# Fitting a nanobody to a steroid delta-isomerase

The site on this steroid delta-isomerase from Propionibacteriales posed a mixed chemical problem. Its strands offered branched and aromatic hydrocarbon, while the surrounding loops offered charged side chains and exposed backbone. A nanobody had to cover the greasy surface without stranding polar groups along the rim. All structures and outcomes here came from computational prediction, and none was confirmed by experiment.

Target sequence: MPTRDQVEATVRQYVDAVGRQDLDATVALFAELARQEDPVGTPPNVGREAIRAFFTRANGVPFTTTLTGPLLVTGDHAAVHFTIEVDTGRAEPMVVRVIDLIRVDEDGLIADLRAVVDAG

Starting nanobody: QVQLVESGGGLVQAGGSLKVSCAASGRTSRVFIMAWFRQAPGKEREFVSGIRVFGNTNYADSVKGRFTISRDNTKNTVSLQMDSLKPEDTAVYYCAAGERYLAVGPDEGDYGYWGQGTQVTVSS

Backbone model:
Amino acid sequence: MPTRDQVEATVRQYVDAVGRQDLDATVALFAELARQEDPVGTPPNVGREAIRAFFTRANGVPFTTTLTGPLLVTGDHAAVHFTIEVDTGRAEPMVVRVIDLIRVDEDGLIADLRAVVDAG
Amino acid sequence: QVQLVESGGGLVQAGGSLKVSCAASGRTSRVFIMAWFRQAPGKEREFVSGIRVFGNTNYADSVKGRFTISRDNTKNTVSLQMDSLKPEDTAVYYCAAGERYLAVGPDEGDYGYWGQGTQVTVSS
């Protein structure tokens, strides 16, 4: 199984790569047949091709990410809390608050990602 | 409050194209999802397409490959490009918006704001 340090490193690299809008770095963190449900309750993106299409679309919108809570790790699972601030060109940005539930495989790659977003 | 105003409806021949647009104004900083619904005479209102702030989209099966939704976060607008129009696409098209970052889909309860609608008529 992955070590705690591997899980934490993968998750921190993920939030950083997403925030830099580095498409190749982001996709490389996923296992080949990874499952991404973003947000929970939507049809998942399965495999790197579908995940790349997802981030290609998202990266067309300027945003930044900020870690906003503890990174919790149990075994091969992590929960990471962060915000995405979308630059709208207006005085008030759009802010999305997210907790990602992530499972990391034995190769240190994201095998499952489920995004929990505050729905009110 | 958020106000939604549709434009671009009209009469078009079958096989033709039309673009409808929707402008959001007011407190738009939490408009995370926008969608188009439509209602044909004597039918229930149905989901057509939706788009999240990050550009992820969803389409009803009946319009996939023919309709393209797009969103401009700077202008707070959503547009629906409708190609290869059919008489069964005739309906009032409604713009809808929601402040929760959830799936864009057919659940009207996810959308707290609605426009007055714009008529699209496709003649055979």

Numbering runs sequentially along each chain, with no antibody scheme. At the start, binder F32 in CDR1, V53 and F54 in CDR2, and Y101 in CDR3 lay against the target's strands. Each candidate was built on the baseline, the best design so far, and compared with it. All edits were in the binder.

## A to V at position 103

Binder A103, in CDR3, only grazed target P39 and T42. With valine there, predicted binding was reduced and the complex could not be modelled reliably. A branched side chain may have been too bulky beside that target loop.

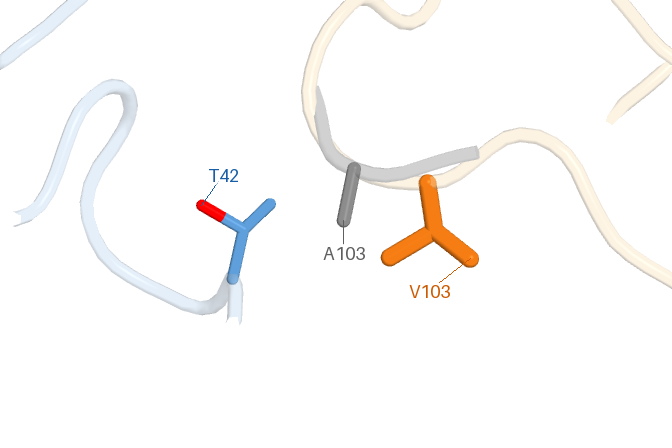
A to V at position 103 near target T42, with the old side chain gray, the new one orange and target residues blue. Only one of the repeated predictions is pictured each time, with dashes for its possible hydrogen bonds; only those that persist from model to model count as bonds in the text.

## F to W at position 32, F to M at position 54, Y to M at position 101

This candidate replaced three binder aromatics. F32 had rested on target M94, V95 and V96, F54 on target F63, I84, V86 and V96, and Y101 on target V96 and V117. The combination was computed to be unfavorable and gave no dependable pose. Much of the hydrophobic footprint changed at once, so no single edit could be blamed.

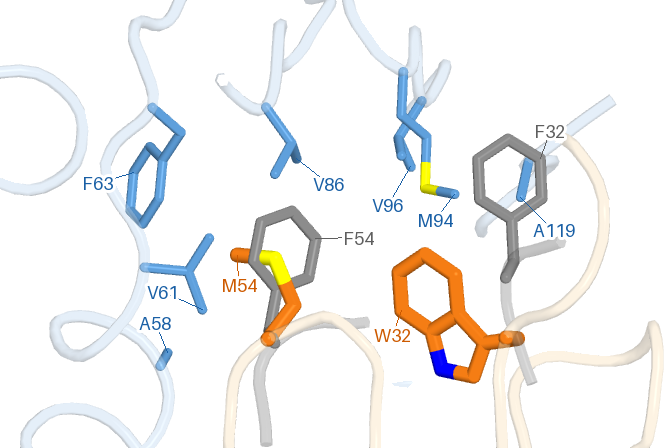
F to M at position 54 and F to W at position 32, with target A58, V61, F63, V86, M94, V96 and A119.

## F to L at position 54

Binder F54, in CDR2, sat among target F63, I84, V86 and V96. Leucine brought a predicted gain and entered the baseline. It kept target F63, I84 and V86 but let go of V96, while binder T74 picked up target T88. A smaller side chain that was still hydrophobic probably let the loop settle more comfortably.

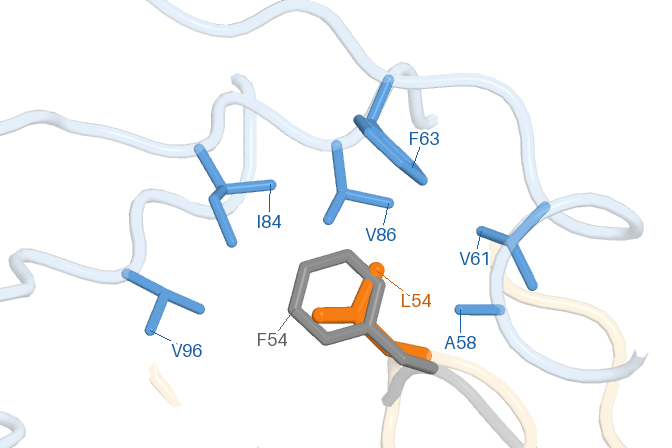
F to L at position 54, with target A58, V61, F63, I84, V86 and V96.

## F to Y at position 32

The ring of binder F32 lay across target M94, V95 and V96. Adding a hydroxyl was computed to be unfavorable, and the binder's placement became uncertain. A hydroxyl is costly to bury without a partner, and perhaps it found none in this baseline.

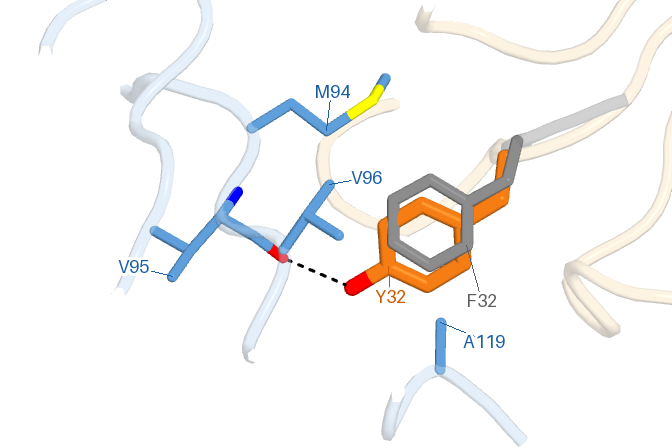
F to Y at position 32, with target M94, V95, V96 and A119.

## L to K at position 54, N to S at position 56

Binder L54 contacted target F63, I84 and V86, and binder N56 leaned on the target's own F54. The pair produced a predicted loss. The nanobody adopted a different pose, with K54 against target G120 and S56 just brushing it. Lysine's charge was plausibly unwelcome in the hydrophobic cluster, although it was not tested alone.

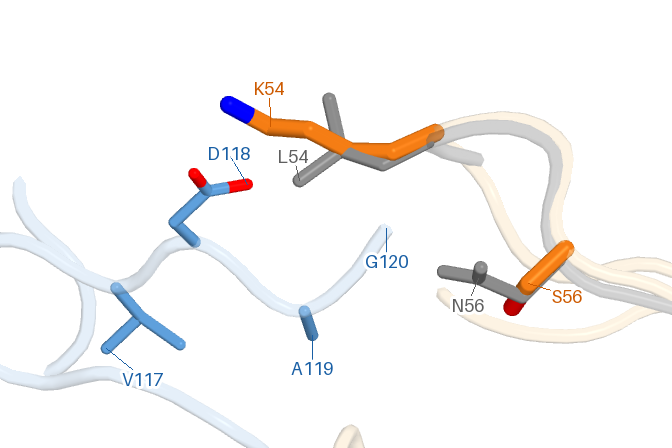
L to K at position 54 and N to S at position 56, with the old binder laid onto the new pose beside target V117, D118, A119 and G120.

## T to W at position 28, R to H at position 52, V to Y at position 53

Binder T28 skimmed target R90 and M94, R52 hydrogen-bonded to the backbone of target D38, and V53 sat against target V86 and M94. Predicted binding was sharply reduced, with no trustworthy pose. Large rings in place of threonine and valine may have crowded the surface around target M94.

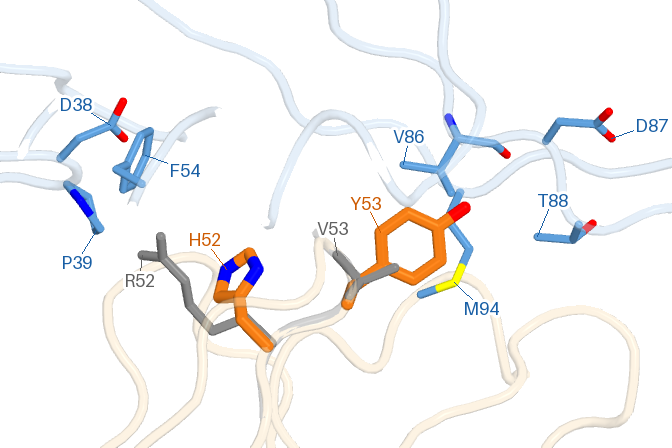
V to Y at position 53 and R to H at position 52, laid onto the earlier pose, with target D38, P39, F54, V86, D87, T88 and M94.

## G to W at position 55

Binder G55 made only glancing contact with target R57 and V61. Tryptophan gave a predicted loss and left the docking unresolved. The CDR2 turn may have needed glycine's small size or its backbone freedom.

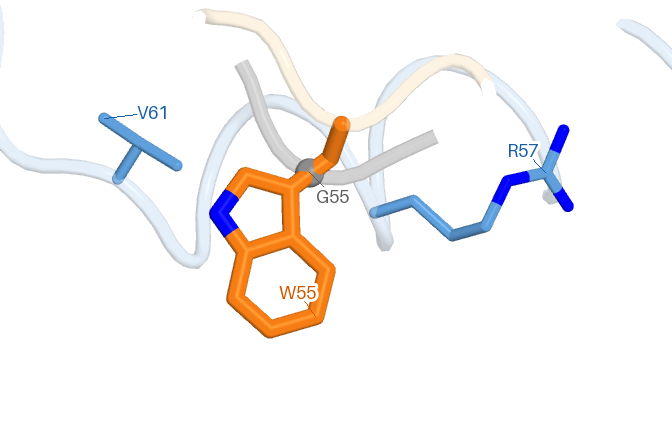
G to W at position 55, with target R57 and V61.

## V to P at position 53, T to Y at position 57

Binder V53 met target V86 and M94, whereas binder T57 hardly reached target R57. These edits were computed to be strongly unfavorable, and no reliable complex emerged. Proline removes a backbone NH and restricts the chain, which could have distorted CDR2, but the tyrosine may also have contributed.

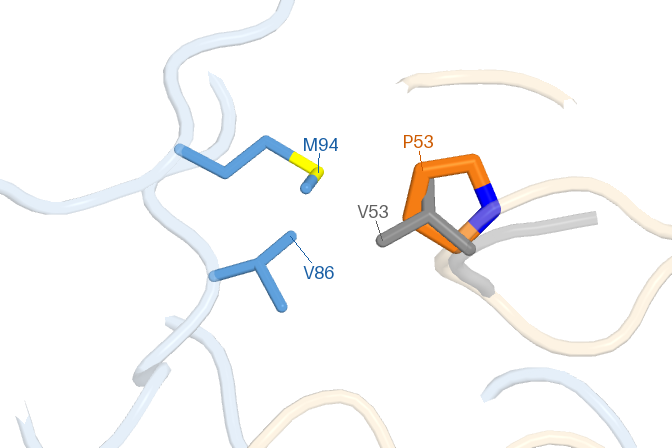
V to P at position 53, with target V86 and M94.

## F to E at position 32, R to I at position 52, G to D at position 55

Binder F32 covered target M94 through V96, R52 bonded to the target D38 backbone, and G55 lay close to target R57 and V61. A large predicted loss followed, without a credible pose. A carboxylate on the hydrophobic strand was a likely liability, though losing the glycine could have mattered too.

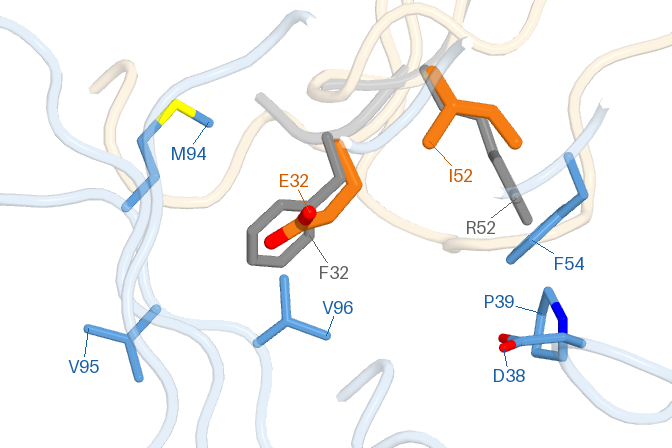
F to E at position 32 and R to I at position 52, laid onto the earlier pose, with target D38, P39, F54, M94, V95 and V96.

## T to D at position 28

Binder T28, in CDR1, lightly touched target R90 and M94. Aspartate reduced predicted binding, even though it formed a salt bridge with target R90. The contacts did not explain this, although exposed ion pairs often barely repay the cost of shedding water.

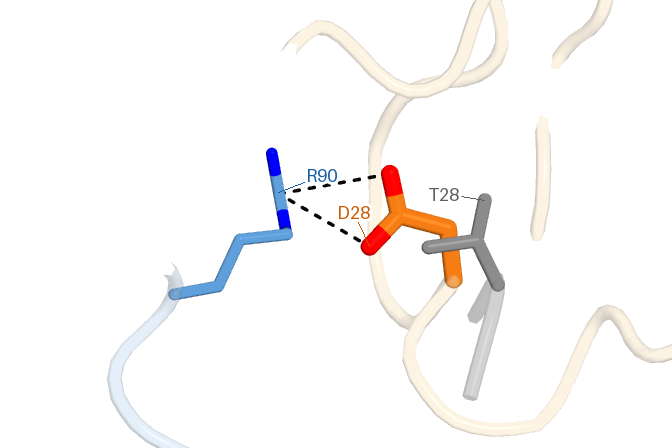
T to D at position 28, with target R90.

## F to M at position 32

Here methionine replaced the binder ring that covered target M94, V95 and V96. The edit was computed to be unfavorable, and the pose was no longer well defined. Hydrophobicity alone seemed insufficient, perhaps because a flexible chain could not reproduce a flat ring face.

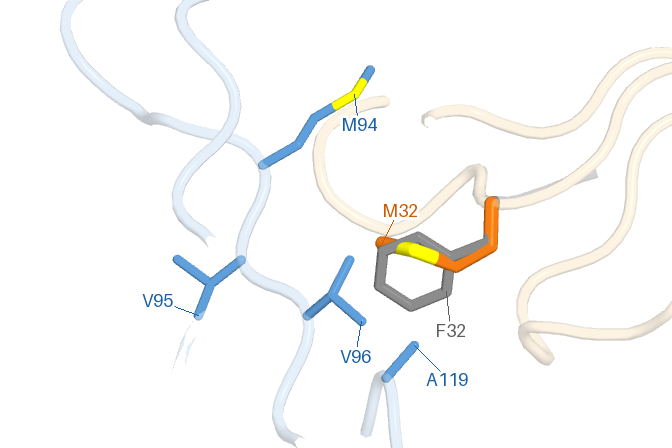
F to M at position 32, with target M94, V95, V96 and A119.

## R to L at position 52

Binder R52 donated a hydrogen bond to the backbone of target D38. With leucine, predicted binding was essentially unchanged, and the baseline kept its arginine. L52 found no consistent partner. Binder R30 gained a hydrogen bond to the target A119 backbone, while binder A103 lost target T42. The arginine's bond thus appeared dispensable, or at least replaceable.

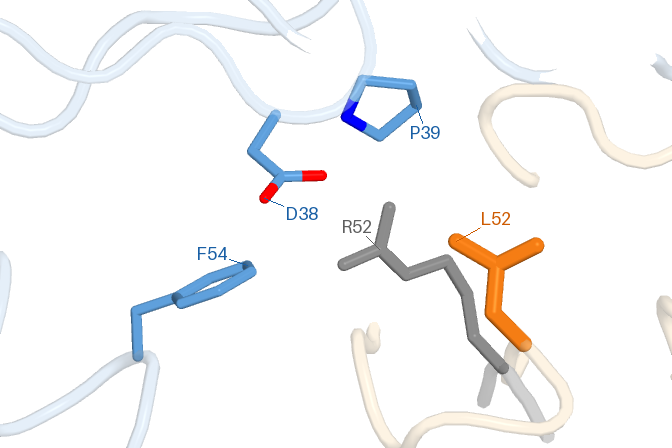
R to L at position 52, with target D38, P39 and F54.

## T to D at position 28, L to S at position 102, V to I at position 104

Binder T28 was at the fringe of target R90 and M94, and neither L102 nor V104 in CDR3 had a lasting target contact. Predicted binding was improved, and all three edits joined the baseline.

Binder D28 paired with target R90, while S102 and I104 stayed off the target. Binder F32 gained target A119, and L54 traded target F63 for V96. Binder R52 lost its bond to target D38, and R100 came away from target A119. Since the aspartate alone had been a predicted loss, the CDR3 edits probably helped indirectly, perhaps by reshaping that loop.

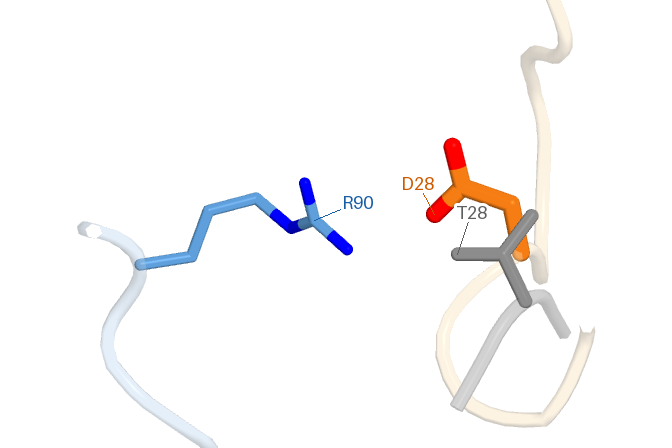
T to D at position 28, with target R90.

## L to T at position 54

Binder L54 now rested on target I84 and V96. Threonine caused a steep predicted loss, and no convincing pose remained. Being shorter and more polar, it presumably could not fill the hydrophobic recess.

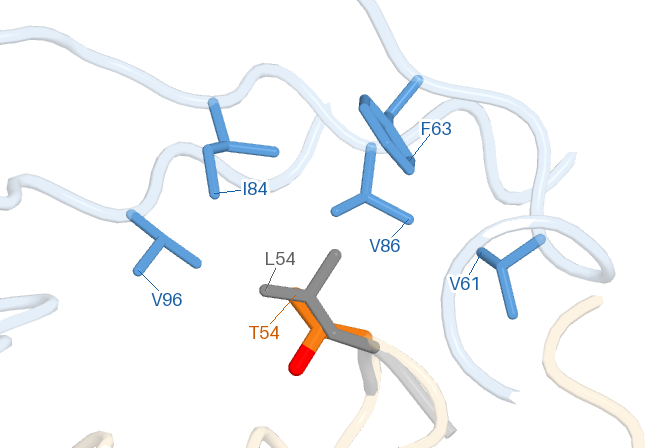
L to T at position 54, with target V61, F63, I84, V86 and V96.

## F to Y at position 32

In this baseline, binder F32 touched target A119 as well as M94, V95 and V96. Tyrosine was computed to be favorable and was carried forward. It preserved that packing and added hydrogen bonds to the backbone of target V95 and G120. The same edit had earlier been a predicted loss, so the intervening edits had probably moved the ring to where its hydroxyl could be satisfied.

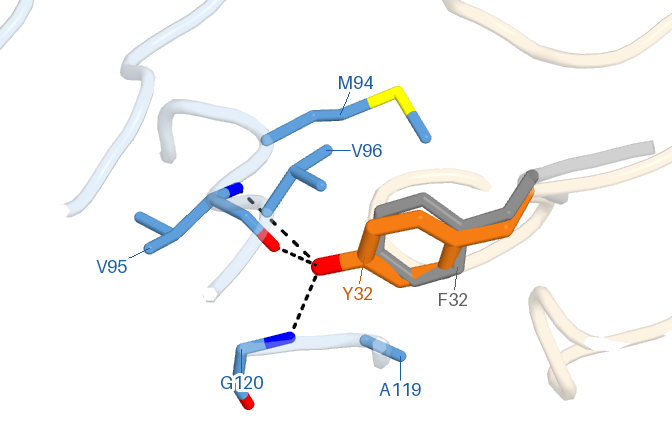
F to Y at position 32, with target M94, V95, V96, A119 and G120.

## L to F at position 54

This edit restored the starting residue where binder L54 contacted target I84 and V96. Predicted binding was reduced. The ring reached more widely, to target A58, F63, I84, V86 and V96, and binder Y101 gained target P39. However, binder V53 lost target V86, and Y101 lost target V96 and D118. The larger residue seemed to make its contacts at its neighbors' expense.

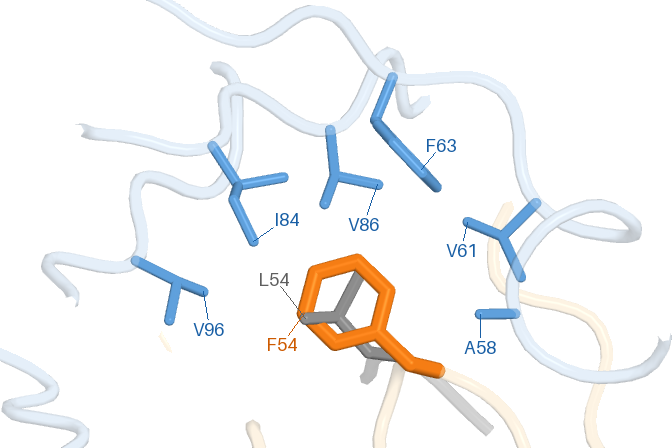
L to F at position 54, with target A58, V61, F63, I84, V86 and V96.

## R to S at position 52, N to T at position 56

Binder R52 by now leaned on target P39, and N56 only brushed target D38 and F54. Together the edits yielded a predicted gain and became part of the baseline.

The pose shifted. Binder S52 had no persistent contact, but T56 hydrogen-bonded to the target D38 backbone and nestled against target P39 and T42. Binder G55 and T57 engaged target R57, and Y32 settled on target G120. In exchange, binder S29 lost its bond to target E92, Y32 its bond to target V95, and V53 its contact with target V86. Removing the long arginine may have let threonine approach the loop, though neither edit was isolated.

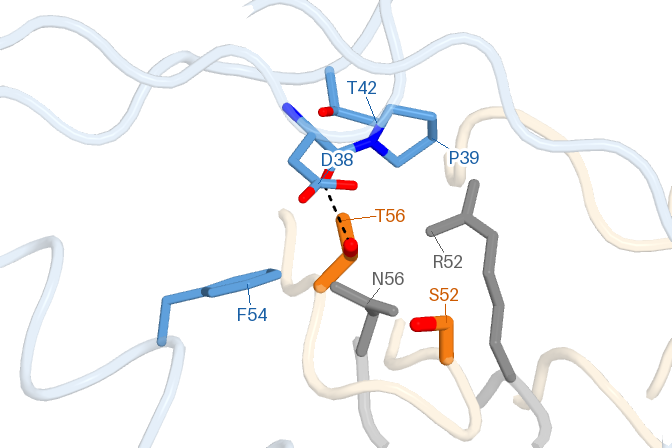
N to T at position 56 and R to S at position 52, with target D38, P39, T42 and F54.

## The resulting design

That candidate was the best overall, with a confidently modelled interface and predicted binding greatly improved over the start. It carried D28, Y32, S52, L54, T56, S102 and I104.

Final nanobody: QVQLVESGGGLVQAGGSLKVSCAASGRDSRVYIMAWFRQAPGKEREFVSGISVLGTTNYADSVKGRFTISRDNTKNTVSLQMDSLKPEDTAVYYCAAGERYSAIGPDEGDYGYWGQGTQVTVSS

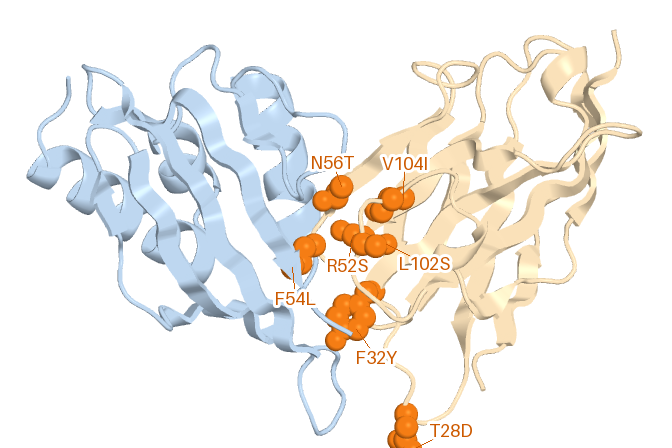
The whole final complex, with the target pale blue, the binder pale orange and side chains that differ from the start as orange spheres.

## What this target wants from a binder

The predictions favor a hydrophobic center built from closely fitted side chains. Binder position 54 did best with leucine against target F63, I84 and V96. Position 32 favored a six-membered aromatic ring over target M94, V96 and A119, with tyrosine preferred only after edits elsewhere. Binder V53 on target M94 and Y101 on target P39, V117 and A119 completed the center, though neither was varied alone.

At the rim, the models favored small residues and backbone hydrogen bonds: binder T56 to target D38, G55 to target R57, and Y101 to target A119. Binder R30 and R100 supplied salt bridges to target E92 and D118, while position 52 did not need arginine.

The predictions argue against added bulk at binder positions 55 and 103, a short polar residue at 54, a flexible chain at 32 and, more tentatively, charge at 32 or 54. An extra salt bridge or a wider spread of contacts did not by itself improve predicted binding.